# Shaping a nanobody against an N-acetyltransferase

An aspartate in an acidic loop stands out on this Flavobacteriaceae N-acetyltransferase: the starting nanobody meets it with consecutive residues of its third binding loop, CDR3. Nearby helices offer hydrophobic side chains to CDR1 and CDR2.

Target sequence: MKKESNYTIKQISSVKTYIVRHPVLREGRPIEDCAFDNDDLETTLHFGLYTNNDLVGVATFLLNNNQLFSETNQYQLRGMGVLKSHQGFGFGDSLLQYGEQQIKLKDGALIWFNAREIAIGFYEKNNYQTIGDSFEIKGVGKHYVMYKKL

Starting nanobody: QVQLVESGGGSVQAGGSLRLSCAASGRTSRIIIMAWFRQAPGKERENVAVILVGVDTTYYAESVKGRFTISRDNAKNTVYLQMNSLKPEDTAVYYCAAKLRNLDPGARAKGKYYWGQGTQVTVSS

Computed backbone of the complex, before any changes:
Amino acid sequence: MKKESNYTIKQISSVKTYIVRHPVLREGRPIEDCAFDNDDLETTLHFGLYTNNDLVGVATFLLNNNQLFSETNQYQLRGMGVLKSHQGFGFGDSLLQYGEQQIKLKDGALIWFNAREIAIGFYEKNNYQTIGDSFEIKGVGKHYVMYKKL
Amino acid sequence: QVQLVESGGGSVQAGGSLRLSCAASGRTSRIIIMAWFRQAPGKERENVAVILVGVDTTYYAESVKGRFTISRDNAKNTVYLQMNSLKPEDTAVYYCAAKLRNLDPGARAKGKYYWGQGTQVTVSS
Repeated sequence: MKKESNYTIKQISSVKTYIVRHPVLREGRPIEDCAFDNDDLETTLHFGLYTNNDLVGVATFLLNNNQLFSETNQYQLRGMGVLKSHQGFGFGDSLLQYGEQQIKLKDGALIWFNAREIAIGFYEKNNYQTIGDSFEIKGVGKHYVMYKKL
Repeated sequence: QVQLVESGGGSVQAGGSLRLSCAASGRTSRIIIMAWFRQAPGKERENVAVILVGVDTTYYAESVKGRFTISRDNAKNTVYLQMNSLKPEDTAVYYCAAKLRNLDPGARAKGKYYWGQGTQVTVSS
């Protein structure tokens, strides 16, 4: 992994995430397809990673309980992405770790998400683990539920 | 919860220019997206240009890139579409559209656009 550049992470608006969500997660689709359910709720946290005043990475954490877990105050990670030109600098790790700290401050019990199979290694390095069997998301591919207790 | 009023449509010869305006009123502080769509006779309505409110990032349909420019005047709650190098294929009714923040828990991400009445653009060869 390349040595990390100077960066800042801050909370951003839901539509500002589209700058990264579109090229990374929704390439070639209408910009409106960047929206996720509950993006605009007061409890939903959007973080943006900036380098040289450019937004290059995003992550969203929304309050959402999954029936697989008994805890209250669960946060779902969605829309994690780093621009291709800025991958390999540890920015994904930095975003994830920043979000974990913020959720701990809000008494969040755990973070969970549906991970693409190709991304499992990244999250395992950050001490997330899978639960249950793989499942298919139509048009996207094979996924696992992953989580980390805080 | 918002009203949108388009103006500036009309007839022009191919190669000409027109500027469309869309004035927004009502709960304009909740607007997160402003856009222009168009619908030619017998065709489905298509997105032409989008501007993300607050960050002013713009997106364009491939057919209009380099010729059309969307812009916004925040003070007037107005969005514009500058249309240059017009072609007969640009003939359509042009609609202003806005999307508002959706604050309802569990509401679908693909919220509804609010639409203006449309303004006719006709480009003669």

Every structure here is modelled, and every binding outcome is a prediction drawn from those models, not a measurement. Numbering is sequential along each chain and follows no antibody scheme. Substitutions are always in the binder and are made on the template, the best design so far.

## 1. I32V+V55S+Y59A+L103F

Binder I32, V55, Y59 and L103 rest against target V15, K16, I31 and D40, respectively. How does replacing them alter the interaction?

The predicted interaction is greatly diminished, and the variant cannot be placed reliably. Shrinking three side chains probably strips packing from the helices, though no single substitution can be blamed.

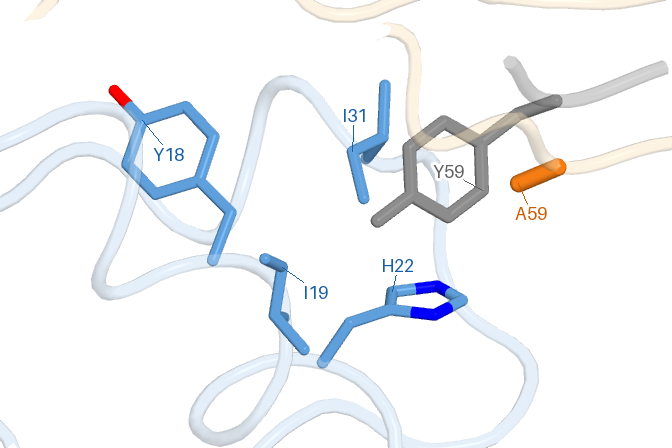
Y59A is shown with the old side chain in gray, the new one in orange, and target Y18, I19, H22 and I31 in blue. Dashes in these pictures mark polar contacts in a single prediction; the text counts only contacts that most of the models share.

## 2. L103T+K112T

Binder L103 lies against target D40, while binder K112 has no lasting contact. Where does this variant stand relative to the template?

It is about level in predicted binding, so the template stays. The threonine at 103 only grazes target D40 and L41, and the one at 112 remains free. Leucine's full bulk seems dispensable here.

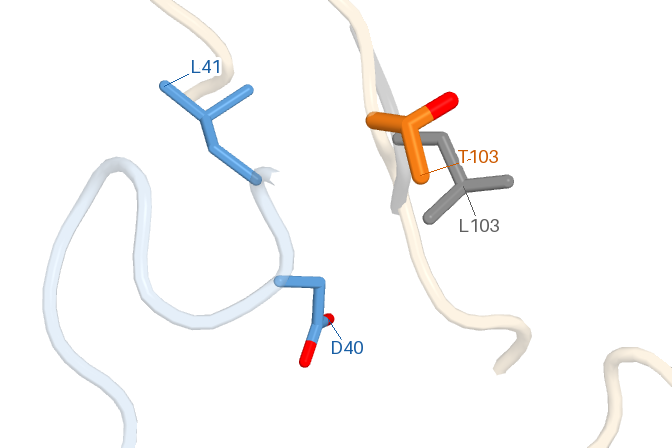
L103T is shown beside target D40 and L41.

## 3. V50Q+L103M+P105T+K110S

Binder V50, L103 and P105 contact target I31, D40 and L41, respectively, and binder K110 forms a salt bridge with target D33. Does the variant lose affinity?

Yes, predicted affinity falls sharply, and no dependable bound arrangement emerges. Polar glutamine may suit the target's isoleucine poorly, and losing proline may loosen CDR3.

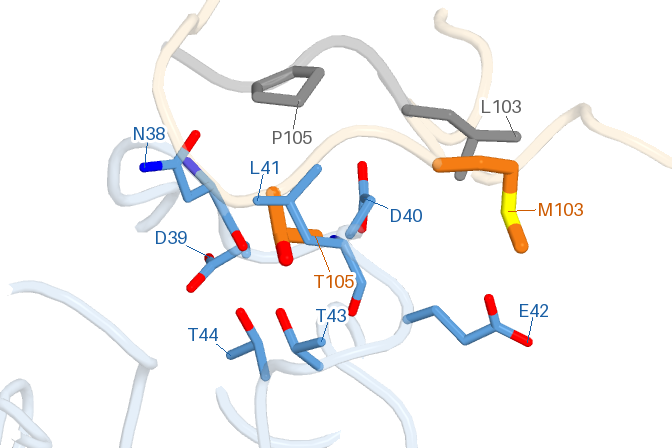
P105T+L103M is overlaid on the template's pose, near target N38 through T44.

## 4. I33F+D104N+Y113W

The old contacts are light: binder I33 with target Y18, binder D104 with target N38 and L41, and binder Y113 with target E32. Should binding stay intact or change?

It is predicted to change for the worse. Yet the phenylalanine presses against target Y18 and E32, and the tryptophan against E32, while the asparagine brushes only L41. The added packing does not explain the decline.

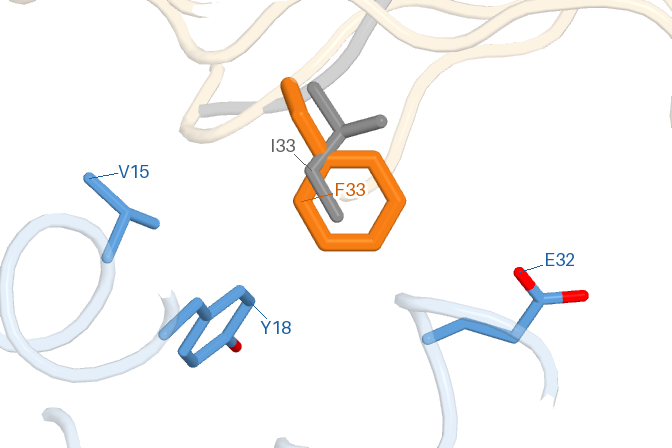
I33F is shown with target V15, Y18 and E32.

## 5. R101K+D104G+A109G

Binder R101 leans on target D40, and binder D104 skims target N38 and L41. Binder A109 nestles against target A35, F36 and D37, with a backbone hydrogen bond to D37. What happens to the interaction?

The modelled interaction is diminished. The lysine still meets target D40, but glycine 104 loses touch, and glycine 109 keeps only the hydrogen bond. Losing alanine's methyl group and making the loop more flexible are both plausible costs.

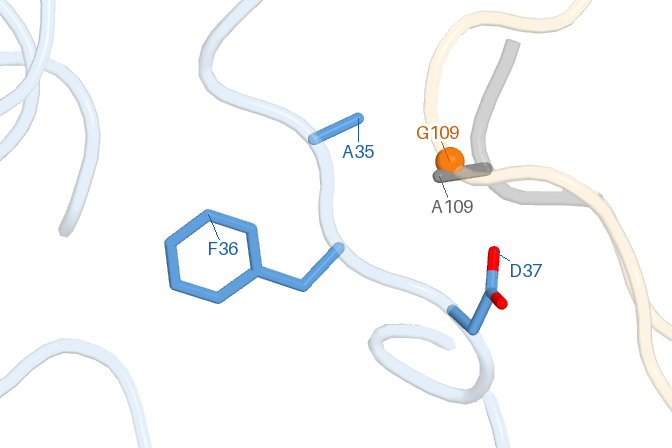
A109G is shown beside target A35, F36 and D37.

## 6. L52Y+R101S

Binder L52 sits against target Y18, and binder R101 against target D40. How does this variant compare with the template?

It falls far behind in predicted binding, with no trustworthy placement. Tyrosine may crowd the helix, or serine may give up useful reach and positive charge beside the acidic loop.

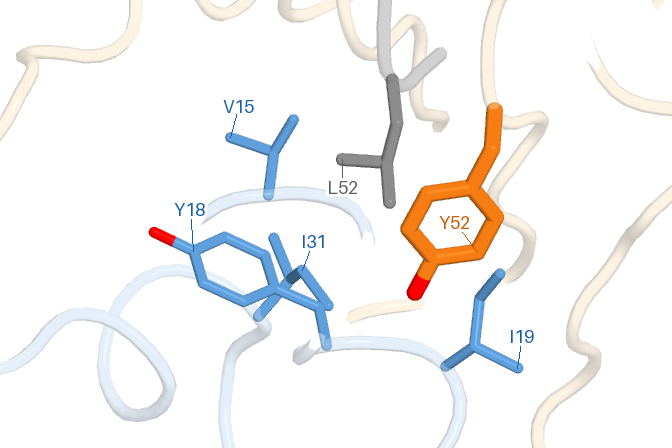
L52Y is shown among target V15, Y18, I19 and I31.

## 7. L103A+R108A+Y113E

Binder L103 contacts target D40, while binder R108 and Y113 lightly touch target D37 and E32, respectively. Is affinity lost?

Yes, the computed loss is large, and the binding geometry is uncertain. Removing a positive charge and adding a negative one probably works against so acidic a surface.

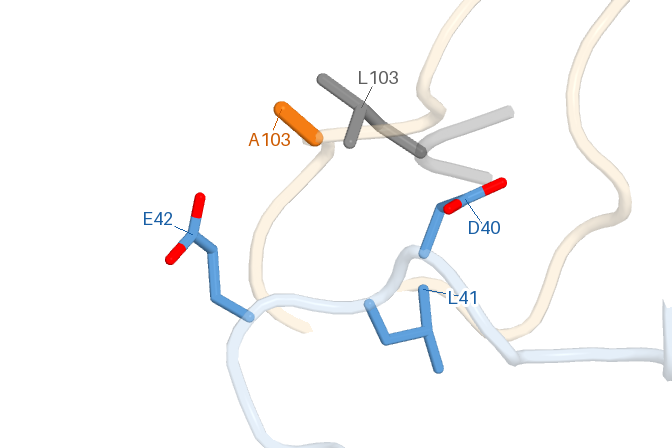
L103A is shown near target D40, L41 and E42.

## 8. I32A+A109H+Y113F

Binder I32 meets target V15, binder A109 fits against target A35 through D37, and binder Y113 grazes target E32. Should these substitutions be expected to change binding?

Yes, much for the worse in the prediction, which settles on no clear pose. Histidine may be too large for the space alanine occupies, although the other substitutions could contribute.

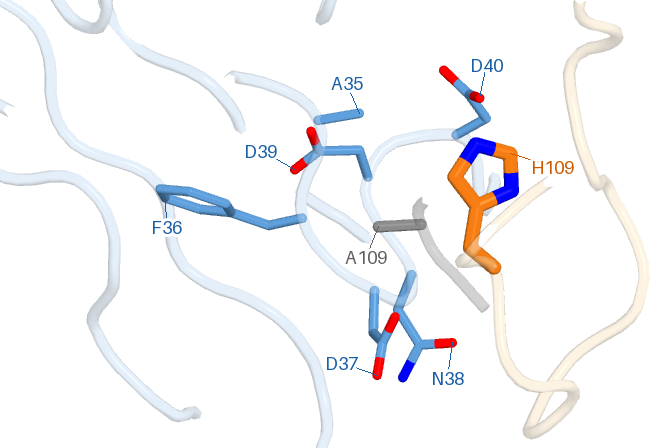
A109H is shown along target A35 through D40.

## 9. R101S+D104G+P105L+A109L

Binder R101, P105 and A109 rest on target D40, L41 and the A35–D37 stretch, respectively, and binder D104 brushes target N38 and L41. How is the interaction altered?

It is predicted to be much weaker, and the pose is too doubtful to yield contacts. Bulk at 109 is again a suspect, as is a loop loosened by gaining glycine and losing proline.

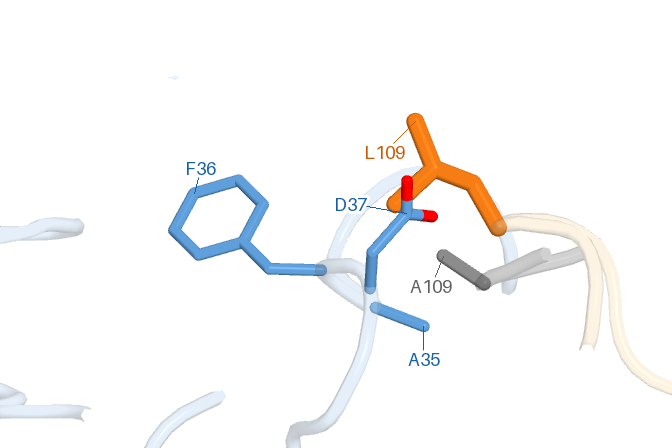
A109L is overlaid on the template's pose, beside target A35, F36 and D37.

## 10. T58E+A107T

Binder T58 makes no persistent contact, and binder A107 just reaches target D37 and N38. Where does this variant stand?

It is ahead in predicted binding and becomes the template. Neither position changes its contacts, but binder V55 now also meets target I19. A small shift in how CDR2 sits may help, though the contacts do not reveal which substitution is responsible.

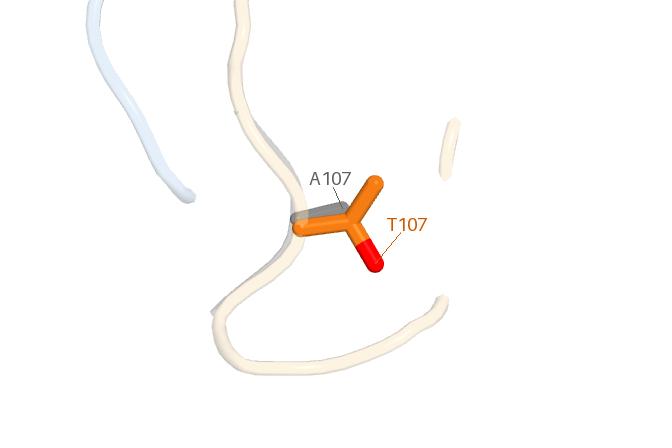
A107T is shown with no target residue close enough to draw.

## 11. L52N+L103N+D104A+Y113W

Binder L52 lies against target Y18. Binder L103 and D104 skim the target loop around L41, and binder Y113 skims target E32. Does affinity drop?

Yes, predicted affinity drops steeply, and the model finds no convincing placement. Polar asparagine at 52 may forfeit hydrophobic contact with the aromatic ring, but its effect is not isolated.

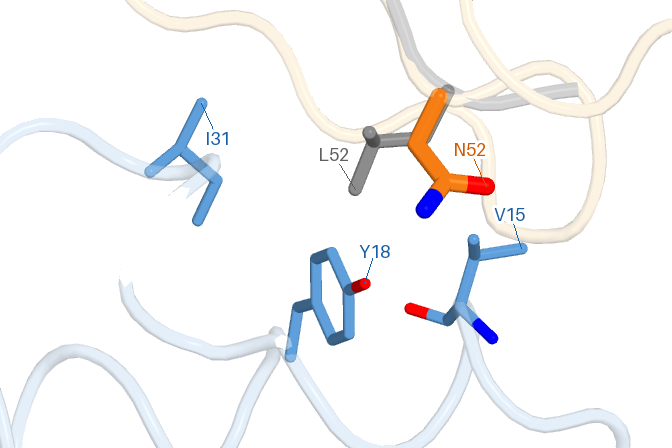
L52N is overlaid on the template's pose, with target V15, Y18 and I31.

## 12. I32L+V50I+N102T

Binder I32 and V50 contact target V15 and I31, respectively, and binder N102 has a backbone hydrogen bond with target D40. Does binding stay as it is, or change?

It is predicted to become far worse. All these contacts survive, but binder K110 now lies near target R29. Repulsion between the positive charges may contribute, though it may not account for so large a loss.

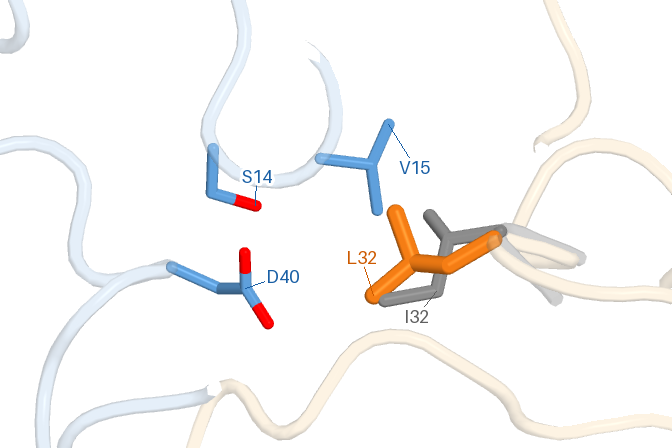
I32L is shown with target S14, V15 and D40.

## 13. D56P+D104R+T107A+K110P

Binder D56 has no stable contact, binder D104 and T107 graze the target loop around N38, and binder K110 pairs with target D33. What do these substitutions do to the interaction?

The predicted interaction is enhanced, and this variant becomes the template. The restored alanine at 107 forms a backbone-to-backbone hydrogen bond with target N38, and binder G54 gains a backbone hydrogen bond to target K16. Proline 110 gives up the salt bridge and only brushes target E32, while positions 56 and 104 gain no contacts. Removing two aspartates may suit the acidic site, and the prolines may steady the loops.

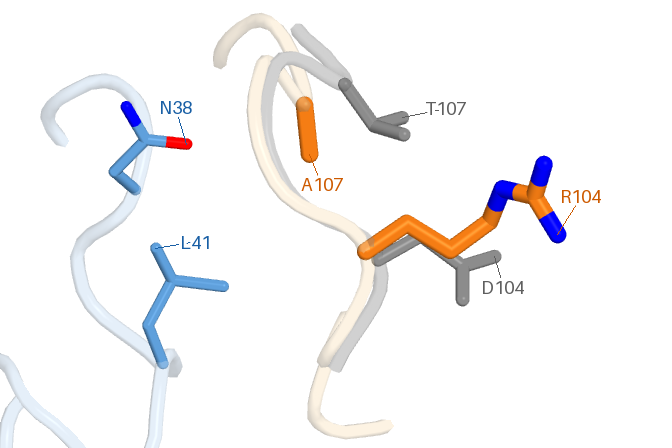
T107A+D104R is shown near target N38 and L41.

## 14. R30D+I32L+K112S

Binder I32 rests on target V15, while binder R30 and K112 have no regular partners. How does the variant rank against the template?

It is ahead in predicted binding and is carried forward. The leucine lightly touches target S14, V15 and D40, and the other new residues stay free. Binder R108 now lies against target A35, binder A109 moves from target A35 and F36 to D39 and D40, and binder A107 loses some hydrogen bonding to target N38 but keeps the backbone pairing.

This resettling of CDR3 may explain the gain. I32L also appears in variant 12, so its effect cannot be read from either result alone.

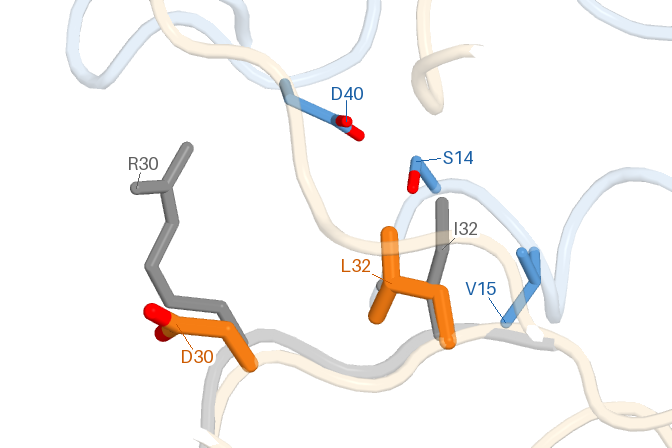
I32L+R30D is shown with target S14, V15 and D40.

## 15. L103G+P105F+R108N

Binder L103 meets target D40, and binder P105 brushes target N38 and L41. Binder R108 lies along target A35 and F36 and forms a salt bridge with target D37. Does this variant lose affinity?

Yes, the predicted loss is large. The asparagine loses hold of the target, while the glycine and phenylalanine only graze target D40 and L41, respectively. Backbone hydrogen bonds involving binder N102, G106 and A107 also vanish, suggesting that the replaced residues together hold CDR3 in position.

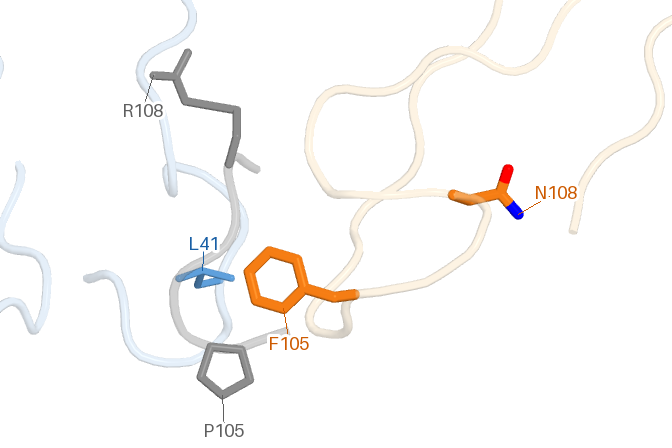
R108N+P105F is shown near target L41, with the template overlaid on the variant's pose.

## 16. Y59I+R101K+P105L+R108V

Binder Y59 and R101 contact target I31 and D40, respectively. Binder P105 skims target N38 and L41, and binder R108 engages target A35 through D37. Should binding hold steady or change?

It is expected to become much worse, with no reliable pose. Valine cannot reproduce arginine's salt bridge, a likely cost alongside the loss of proline and of tyrosine's broad ring.

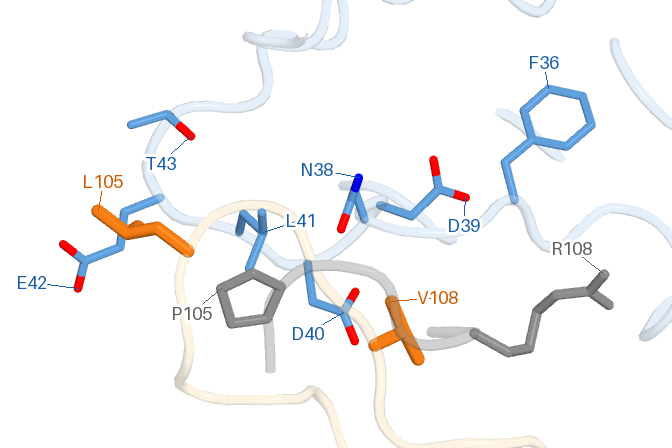
R108V+P105L is overlaid on the template's pose, near target F36 and N38 through T43.

## Which design comes out on top?

Variant 14 does, with far better predicted binding than the start and a confidently modelled interface. It carries R30D+I32L+D56P+T58E+D104R+K110P+K112S, with position 107 back at alanine.

Final sequence: QVQLVESGGGSVQAGGSLRLSCAASGRTSDILIMAWFRQAPGKERENVAVILVGVPTEYYAESVKGRFTISRDNAKNTVYLQMNSLKPEDTAVYYCAAKLRNLRPGARAPGSYYWGQGTQVTVSS

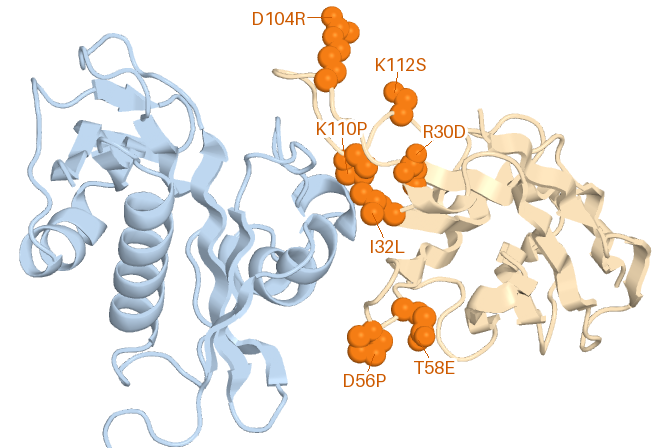
The final complex shows the target in pale blue and the binder in pale orange, with side chains that differ from the start as orange spheres.

## What does this target want from a binder?

On the helices, the predictions favor hydrophobic CDR2 side chains: binder V50 and Y59 against target I31, binder L52 against target V15 and Y18, and binder V55 against target V15, K16 and I19.

Along the acidic loop, they favor a positively charged CDR3 with a well-placed backbone. Binder R101 and L103 rest against target D40, while binder N102, G106 and A107 make backbone hydrogen bonds with target D40 or N38. Arginine at 108 offers a long side chain for target A35 and F36 and a charge for target D37. A small alanine at 109 fits against target D39 and D40, and tyrosine at 113 hydrogen-bonds to target E32. Position 103 appears to tolerate threonine, and the starting salt bridge to target D33 seems dispensable.

The predictions disfavor polar replacements in the hydrophobic CDR2 patch, bulky residues at 109, and giving up binder R101, P105 or R108. Because every variant combines substitutions, these are inferences from recurring patterns.